Student: Which surface does this 76-residue minibinder cover on the HTH-type transcriptional regulator RutR from Aureliella helgolandensis?

The target is MRLTDRKRAAIIAAAIGAFAEHGFDNTSMDQIAQGAGASKTTVYNHFPTKDDLFTAIIQQMITQADVSLEYPYDASIPLEQQLSHIAKTITSAVSAPEFQSLARIVFSRIIAAPQYGGLLAEQTDLLDAKVVAWLRAAHRDGQISVPQPELAAEQFIGTLVSYALWLPLMNFTKKMHTTSQEAFLNEVVTRFLKAYAPK

The starting binder is MSFFSRPIEMMQFIYENIDDFDDDFDDDDDSDKDFVKSLQKNGISKKKAKKFVKKMLKSLENQLNYYNYFLFYADQ

The predicted pose of the binder on its target:
């Protein structure tokens, strides 16, 4: 890893810690520089504003989810197995404690600062595209009937992410157990494949 | 469209209209820890933050029920 990449990562990590501790408005660039062990000049060279740092945190959150979202369609593998792998990969990524900590910082700020909504939507469309591509390939191969793959991807991903990210983020812990999560994922896959069975 | 964008729109709608919603105490819910604190750190009062989280949880439950109905009945 290059020296400049290490400095950038240290500044982002310090910002994450400071925003989690004090909130966005109560954190200064000086505090971030101190936490990173970097000069103010170094921080400003990487991030001209505090908003640029927040944007970088959004991108890190998206990249952490995106790193685990490789789903090439394979006609030789049972459809249920492939879709179960996608479901497990998505839920594992968004339920990870580090991702949940980033999500808490990001979404608690976005509520008060709606101008970031468009940027977040833009960045997250790339994550959906990989599932859409899988659905399109399976449809083209005649294995499912999905004439609107973007809608189907939204339904599939939206169900999984609501269970694995949004409910836990809001501290809804009453009915979430490891065995319950596995059973939930299997049920979502089974119902999805039934709903989109070839006709 | 994105799997994040619908909950973001939901959150923004709830927050923009938060003063129009009555307090709903019919739901027994212990959802007041980490995200409520995060909202407070961004300048939202504790009372408003708790109300927001309760409304968001209700909306997420409704969304999951909608997805379940769709998946059960899509081939009807």
């Amino acid at each position: 890893m290059r020296l400049t990449d290490r400095k950038r990562a240290a500044i982002i990590a310090a910002a994450i810690g400071a925003f989690a501790e004090h909130g966005f408005d109560n954190t200064s660039m000086d505090q971030i520089a101190q936490g990173a062990g970097a000069s103010k000049t170094t921080v400003y060279n990487h991030f001209p504003t505090k908003d640029d740092l927040f944007t970088a945190i959004i991108q890190q959150m998206i990249t952490q989810a995106d790193v685990s979202l490789e789903y090439p369609y394979d006609a030789s593998i049972p459809l249920e197995q492939q879709l179960s792998h996608i479901a497990k990969t998505i839920t594992s990524a968004v339920s990870a404690p580090e991702f949940q900590s980033l999500a808490r910082i990001v979404f608690s700020r976005i509520i008060a600062a709606p101008q970031y909504g468009g940027l977040l939507a833009e960045q997250t469309d790339l994550l959906d595209a990989k599932v859409v591509a899988w659905l399109r390939a399976a449809h083209r191969d005649g294995q499912i009937s999905v004439p609107q793959p973007e809608l189907a991807a939204e339904q599939f991903i939206g169900t999984l992410v609501s269970y694995a990210l949004w409910l836990p983020l809001m501290n809804f812990t009453k009915k979430m157990h490891t065995t319950s999560q596995e059973a939930f994922l299997n049920e979502v896959v089974t119902r999805f494949l039934k709903a989109y069975a070839p006709k | 469209m994105s799997f994040f964008s619908r909950p973001i729109e939901m959150m923004q709608f709830i927050y923009e209209n938060i003063d129009d919603f009555d307090d709903d105490f019919d739901d027994d819910d212990d959802s007041d820890k980490d995200f409520v604190k995060s909202l407070q750190k961004n300048g939202i009062s504790k009372k408003k933050a708790k109300k927001f989280v309760k409304k968001m949880l209700k909306s997420l439950e409704n969304q999951l029920n909608y997805y379940n109905y769709f998946l059960f009945y899509a081939d009807q």

Tutor: A mostly helical surface, mixing hydrophobic side chains with charged and polar ones. All structures and outcomes here are computed, not measured. Each candidate edits the best binder so far, the working design.

Student: Binder Ser2 hydrogen-bonds to target Thr124, Gln12 grazes target Pro114, and Phe70 meets target Gln155 and Tyr196. Which way, if any, does binding move with glycine in place of Ser2, isoleucine in place of Gln12 and tyrosine in place of Phe70?

Tutor: It stays put in the prediction, so the working design stands. Gly2 bonds through its backbone to target Asp125, Ile12 rests on Pro114, and Tyr70 disengages. Gains and losses may cancel.

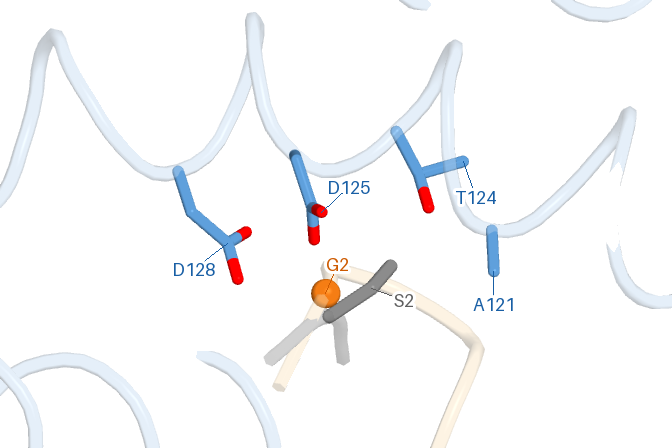
Glycine in place of Ser2 near target Thr124 and Asp125, with the old side chain gray, the new residue orange and target residues blue. Throughout, dashed lines are the polar contacts of just the one model drawn; only those that persist from model to model count as bonds in the text.

Student: Phe35, in the binder's second helix, touches target Arg104, Phe107, Ser108, Ile111, Leu169 and Met170. Does leucine in place of Phe35 make a stronger or weaker candidate?

Tutor: Weaker, by prediction. Leucine reaches only Leu169 and Met170, and binder Asn42 loses its hydrogen bond to Ser108. The broad ring probably spans a patch that leucine cannot.

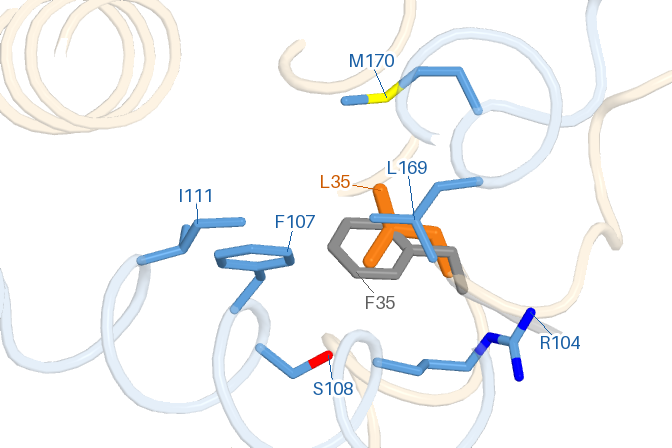
Leucine in place of Phe35, with target Phe107, Leu169 and Met170.

Student: Binder Ser31 has no steady partner, Leu60 in the third helix touches target Trp166 and Leu167, and Leu71 touches target Phe192. Any benefit from lysine in place of both Ser31 and Leu71, tryptophan in place of Leu60 and tyrosine in place of Phe70?

Tutor: None; they are a predicted liability. The binder shifts, with Trp60 on target Trp166 and Met170, Tyr70 around target Arg191, and neither lysine engaged. Added bulk or the lost leucine contact could be responsible.

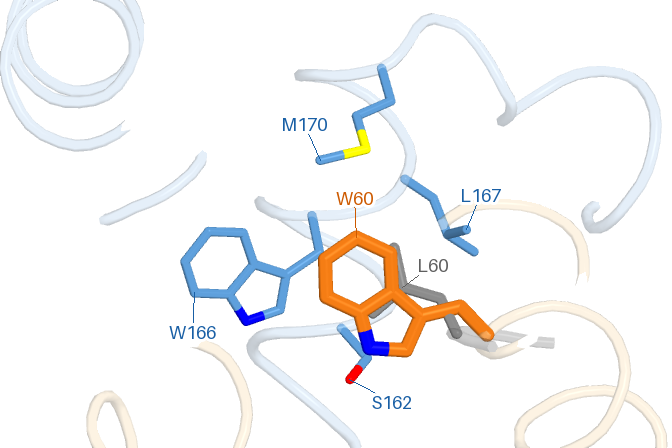
Tryptophan in place of Leu60, with target Trp166, Leu167 and Met170.

Student: Binder Phe4 touches target Phe107, Thr124, Leu165 and Trp166. Pro7 also meets Trp166, Asp29 is free, and Asp34 salt-bridges target Arg104. Does affinity improve with serine in place of Phe4, tyrosine in place of Asp29 and isoleucine in place of both Pro7 and Asp34?

Tutor: No, predicted affinity is steady. Ser4 keeps only Thr124, and the isoleucines preserve packing, though the salt bridge goes. New hydrogen bonds from binder Ser2 and Ser5 may compensate.

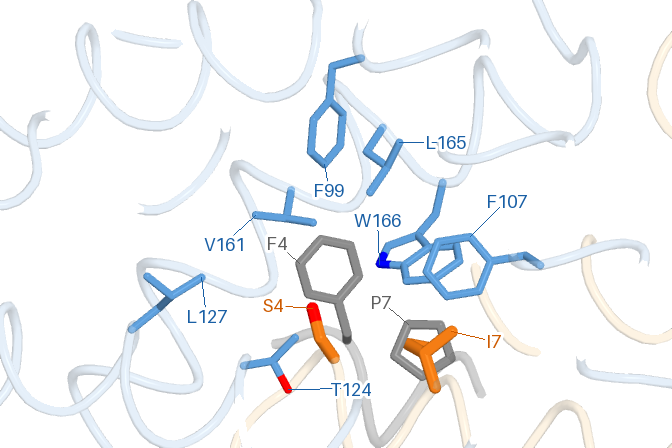
Serine in place of Phe4 and isoleucine in place of Pro7, with target Phe107, Thr124 and Trp166.

Student: Binder Asp75 makes no lasting contact. Would asparagine in place of Asp75 make binding worse or better?

Tutor: Neither, as modelled. This loop position stays unengaged, so its charge probably matters little.

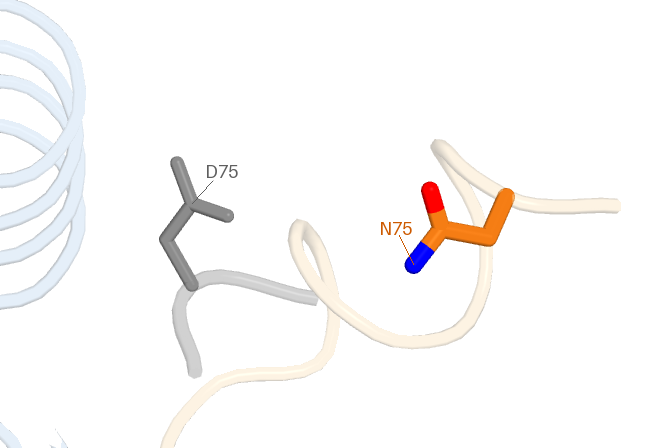
Asparagine in place of Asp75, with the old binder laid onto the new pose and no target residue nearby.

Student: Binder Arg6 salt-bridges target Glu154, and Leu57 touches target Met170 and Phe172. Where does binding go with asparagine in place of Ser2, phenylalanine in place of Arg6, leucine in place of Phe35 and methionine in place of Leu57?

Tutor: Sharply downward, in the prediction. Asn2 adds hydrogen bonds and Met57 keeps both partners, but Phe6 loses Glu154 and Leu35 again covers less. The broken charge pair plausibly compounds the missing ring.

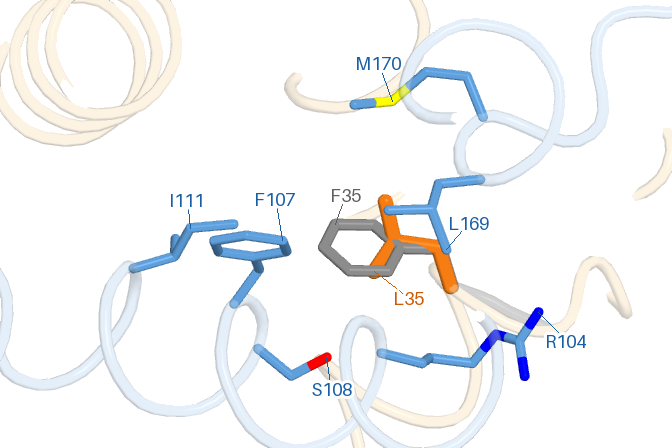
Leucine in place of Phe35, with target Arg104, Ile111 and Met170.

Student: Binder Met1, like Arg6, touches target Glu154, while Tyr15 and Phe52 meet target Ile111. Is the candidate stronger or weaker with glycine in place of Met1, lysine in place of Arg6, phenylalanine in place of Tyr15 and glutamine in place of Phe52?

Tutor: Weaker, the prediction suggests. Gly1 hardly reaches the target, yet the salt bridge and both Ile111 contacts survive. The contacts give no clear explanation.

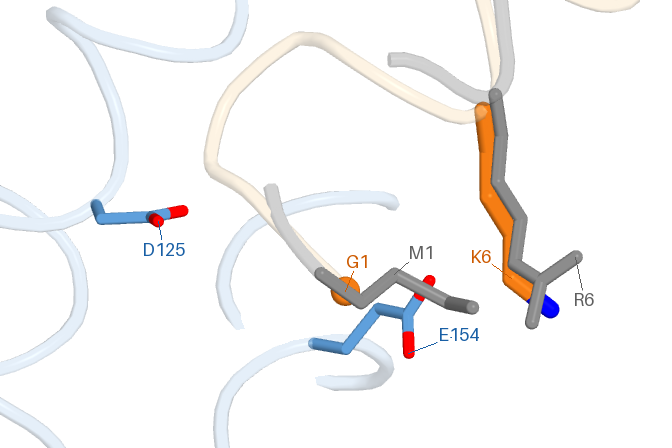
Glycine in place of Met1 and lysine in place of Arg6, with target Asp125 and Glu154.

Student: Binder Phe3 lies against target Leu127, Ile157 and Val161, and Asn42 meets target Ser108 and Arg109. Any benefit from tyrosine in place of Phe3, serine in place of Phe4, leucine in place of Asn42 and methionine in place of Leu57?

Tutor: None; binding is expected to suffer. Leu42 and Met57 still pack, though leucine cannot keep the Ser108 hydrogen bond. Tyr3 and Ser4 largely let go, suggesting a loosened first helix.

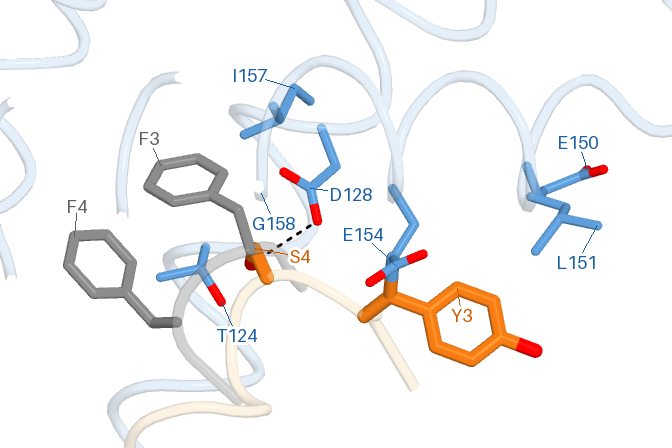
Tyrosine in place of Phe3 and serine in place of Phe4, with target Thr124, Glu154 and Ile157.

Student: Binder Asp30 only brushes target Asn171. Does affinity improve with histidine in place of Asp30, tyrosine in place of Ser2 and glutamate in place of the well-packed Phe35?

Tutor: No, predicted affinity drops steeply, and no reliable bound arrangement emerges. Putting a charge on Phe35's largely hydrophobic patch is a likely cause, though this candidate doesn't isolate it.

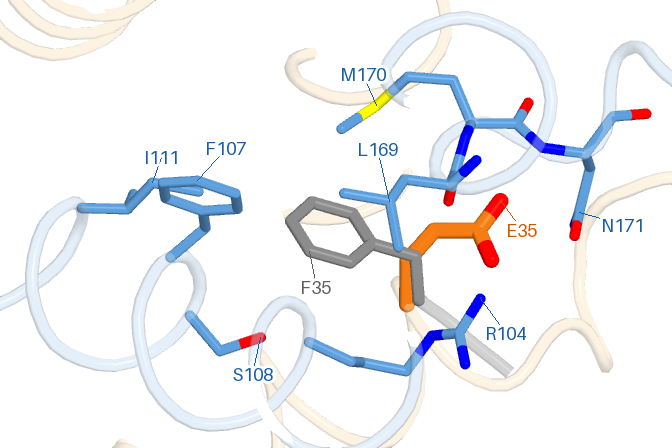
Glutamate in place of Phe35, with target Phe107, Ile111 and Leu169.

Student: Binder Asn42 hydrogen-bonds to target Ser108 and leans on Arg109. Would glutamate in place of Asn42 make binding worse or better?

Tutor: Better, as computed, and this becomes the working design. Glu42 gives up that bond but salt-bridges Arg109 and hydrogen-bonds to the backbone of target Phe24. Its carboxylate apparently suits this positive spot better than a neutral amide.

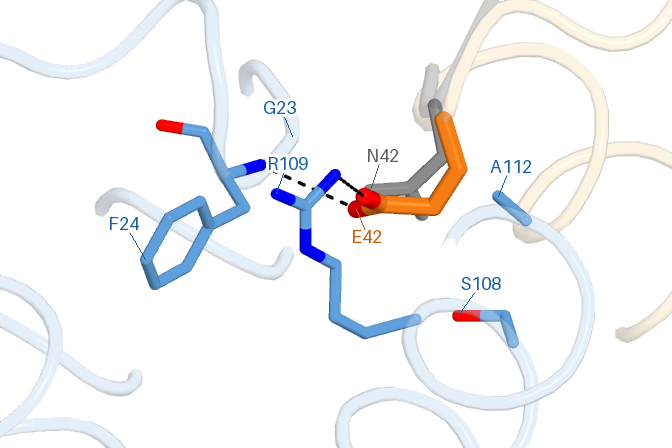
Glutamate in place of Asn42, with target Phe24, Ser108 and Arg109.

Student: Binder Phe3 still meets target Leu127, Ile157 and Val161, Asp34 meets target Arg104, and Met56 meets target Met170. Which way does binding move with tyrosine in place of Phe3, glutamate in place of Asp34 and phenylalanine in place of Met56?

Tutor: Neither way, by prediction. Those contacts persist, and Phe56 adds target Trp166 while Tyr3 loses a backbone bond to target Asp128, perhaps an even trade.

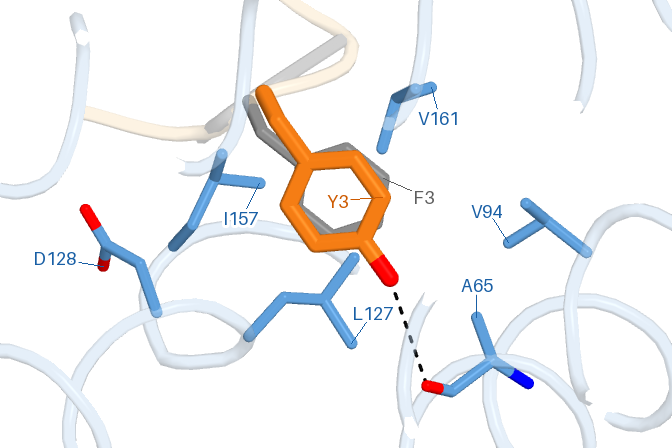
Tyrosine in place of Phe3, with target Leu127, Ile157 and Val161.

Student: Binder Met1 now just skims target Asp125, Asp128 and Glu154. Is tyrosine in place of Met1 stronger or weaker?

Tutor: Neither; it is modelled as equivalent. Tyrosine skims the same residues, probably too loosely to matter.

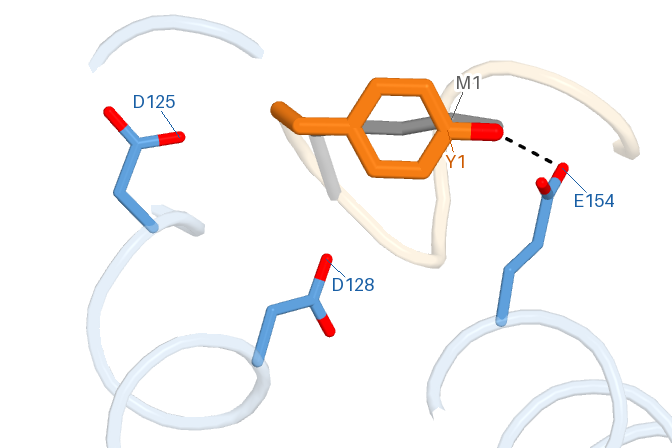
Tyrosine in place of Met1, with target Asp125, Asp128 and Glu154.

Student: Binder Phe4 touches target Phe107, Leu120, Thr124 and Trp166. Gln12 grazes target Pro114, Ser38 grazes target Arg104, and Gln76 is free. Any benefit from methionine in place of Phe4, leucine in place of Gln12, alanine in place of Ser38 and glutamate in place of Gln76?

Tutor: Yes, a predicted benefit, and all four enter the working design. Met4 keeps Phe107, Leu12 settles on target Ile110 and Pro114, Ala38 meets Arg104, and Glu76 stays free. Nonpolar packing where polar groups only grazed may help, but no edit earns sole credit.

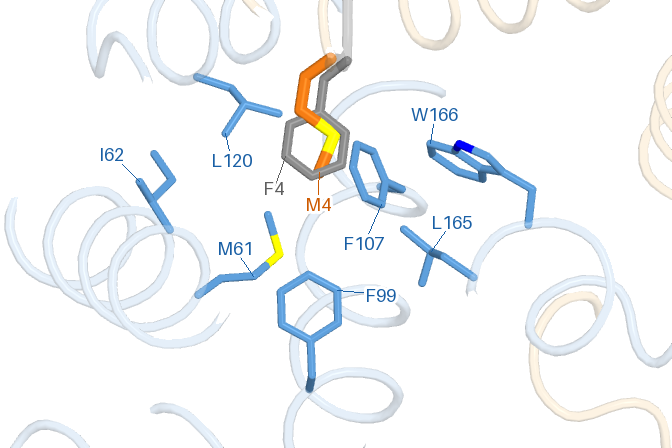
Methionine in place of Phe4, with target Phe107, Leu120 and Trp166.

Student: Binder Lys33 touches target Asn171, Glu42 pairs with target Arg109, and Leu60 touches target Trp166 and Leu167. Does affinity improve with glutamine in place of Lys33, arginine in place of Glu42 and proline in place of Leu60?

Tutor: No, computed affinity falls heavily, leaving no trustworthy pose. Arginine may repel Arg109, and proline may disrupt the binder's third helix.

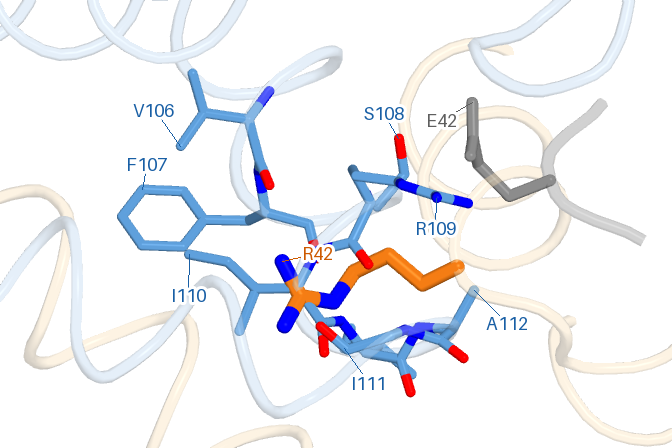
Arginine in place of Glu42, laid onto the earlier design's pose, with target Ser108 and Arg109.

Student: Binder Lys41 bonds to target Ala20's backbone and touches Glu21, Phe52 meets target Ile111, and Asp75 now bonds to target His177. Would glutamate in place of Lys41, alanine in place of Phe52 and asparagine in place of Asp75 be worse or better?

Tutor: Far worse, in the prediction. Ala52 and Asn75 disengage, Glu41 sits against target Glu21 and His22, and binder Met11 loses target Phe107 and Trp166. Like charges and lost packing may both contribute.

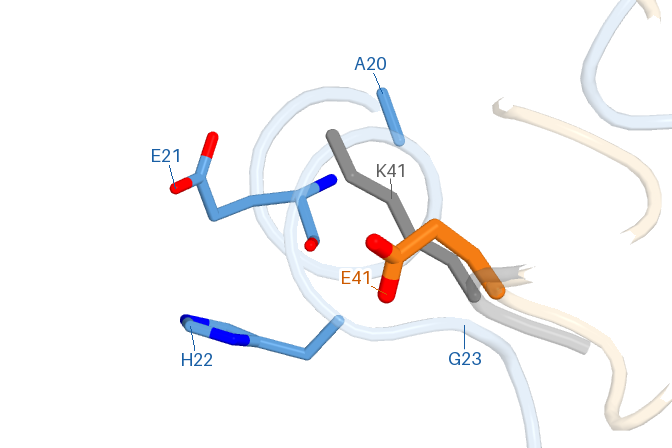
Glutamate in place of Lys41, with target Ala20, Glu21 and His22.

Student: Binder Phe70 now lacks a steady partner. Where does tryptophan in place of Phe70 move binding?

Tutor: Predicted binding stays put, presumably because the larger ring finds no partner either.

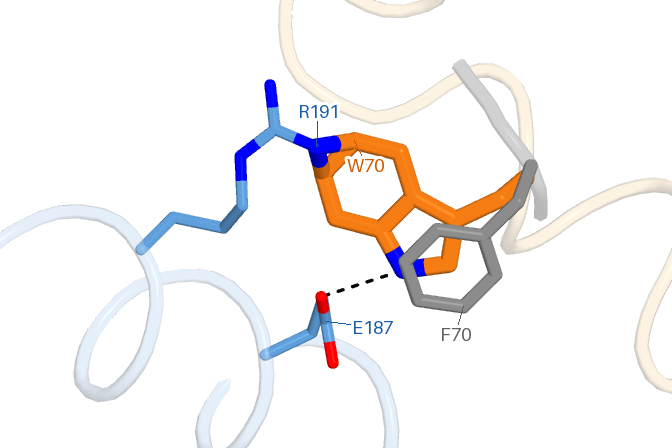
Tryptophan in place of Phe70, with target Glu187 and Arg191.

Student: Binder Phe3 meets target Leu127, Asp128, Ile157 and Val161, and Pro7 meets target Trp166. Is the candidate stronger or weaker with tyrosine in place of Phe3, glutamine in place of Pro7 and glutamate in place of the free Phe70?

Tutor: Stronger, by prediction, and the working design takes all three. Tyr3 packs against Ile157 and Val161 and hydrogen-bonds to Trp166, Gln7 keeps Trp166, and Glu70 brushes target His177. The new bond may help, and glutamine generally suits helices better than proline. Earlier Tyr3 candidates show no gain, so context probably matters.

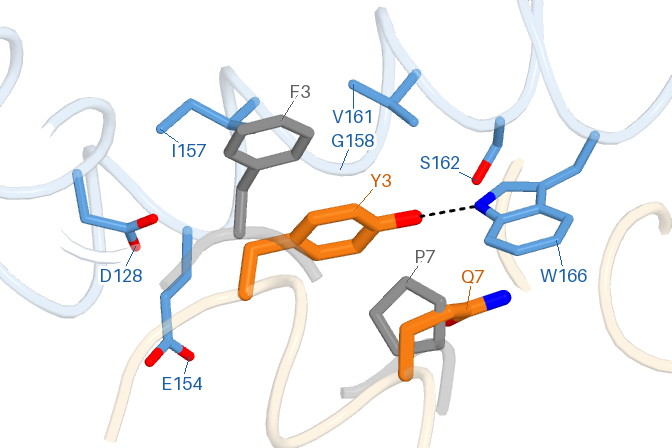
Tyrosine in place of Phe3 and glutamine in place of Pro7, with target Ile157, Val161 and Trp166.

Student: Binder Asp32 sits in a loop without stable contact. Any benefit from serine in place of Asp32?

Tutor: No predicted benefit, no harm. Serine is equally unengaged, and a backbone bond between binder Leu71 and target His177 disappears without evident cost.

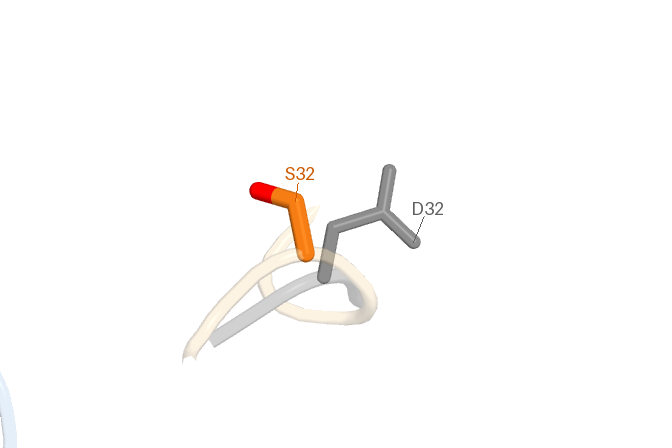
Serine in place of Asp32, with no target residue nearby.

Student: Which design is best overall?

Tutor: The one carrying Tyr3, Met4, Gln7, Leu12, Ala38, Glu42, Glu70 and Glu76. It is predicted to bind far better than the start, with a confidently modelled interface.

Its sequence is MSYMSRQIEMMLFIYENIDDFDDDFDDDDDSDKDFVKALQKEGISKKKAKKFVKKMLKSLENQLNYYNYELFYADE

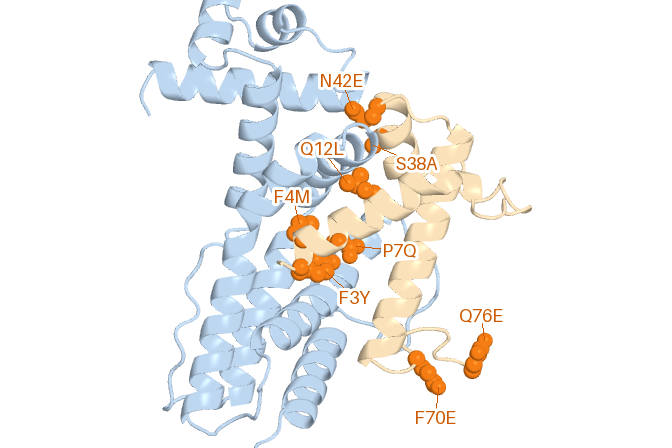
The final complex, with the target pale blue, the binder pale orange and side chains that differ from the start as orange spheres.

Student: What does this target want from a binder?

Tutor: The predictions most clearly favor a broad ring at binder position 35, against target Phe107, Leu169 and Met170, and glutamate at 42, beside target Arg109. Single edits support both.

Combined edits give less certain guidance. They favor an aromatic at binder position 3 near target Ile157 and Val161, and a positive charge at 6 facing target Glu154. They also favor nonpolar packing from binder positions 12, 52 and 60, around target Pro114, Ile111 and Trp166 respectively.

The candidates predicted to fare badly argue against shrinking or charging binder position 35, reversing the charge at 41 or 42, and putting proline in the third helix. Editing only loop positions that scarcely reach the target is expected to change little.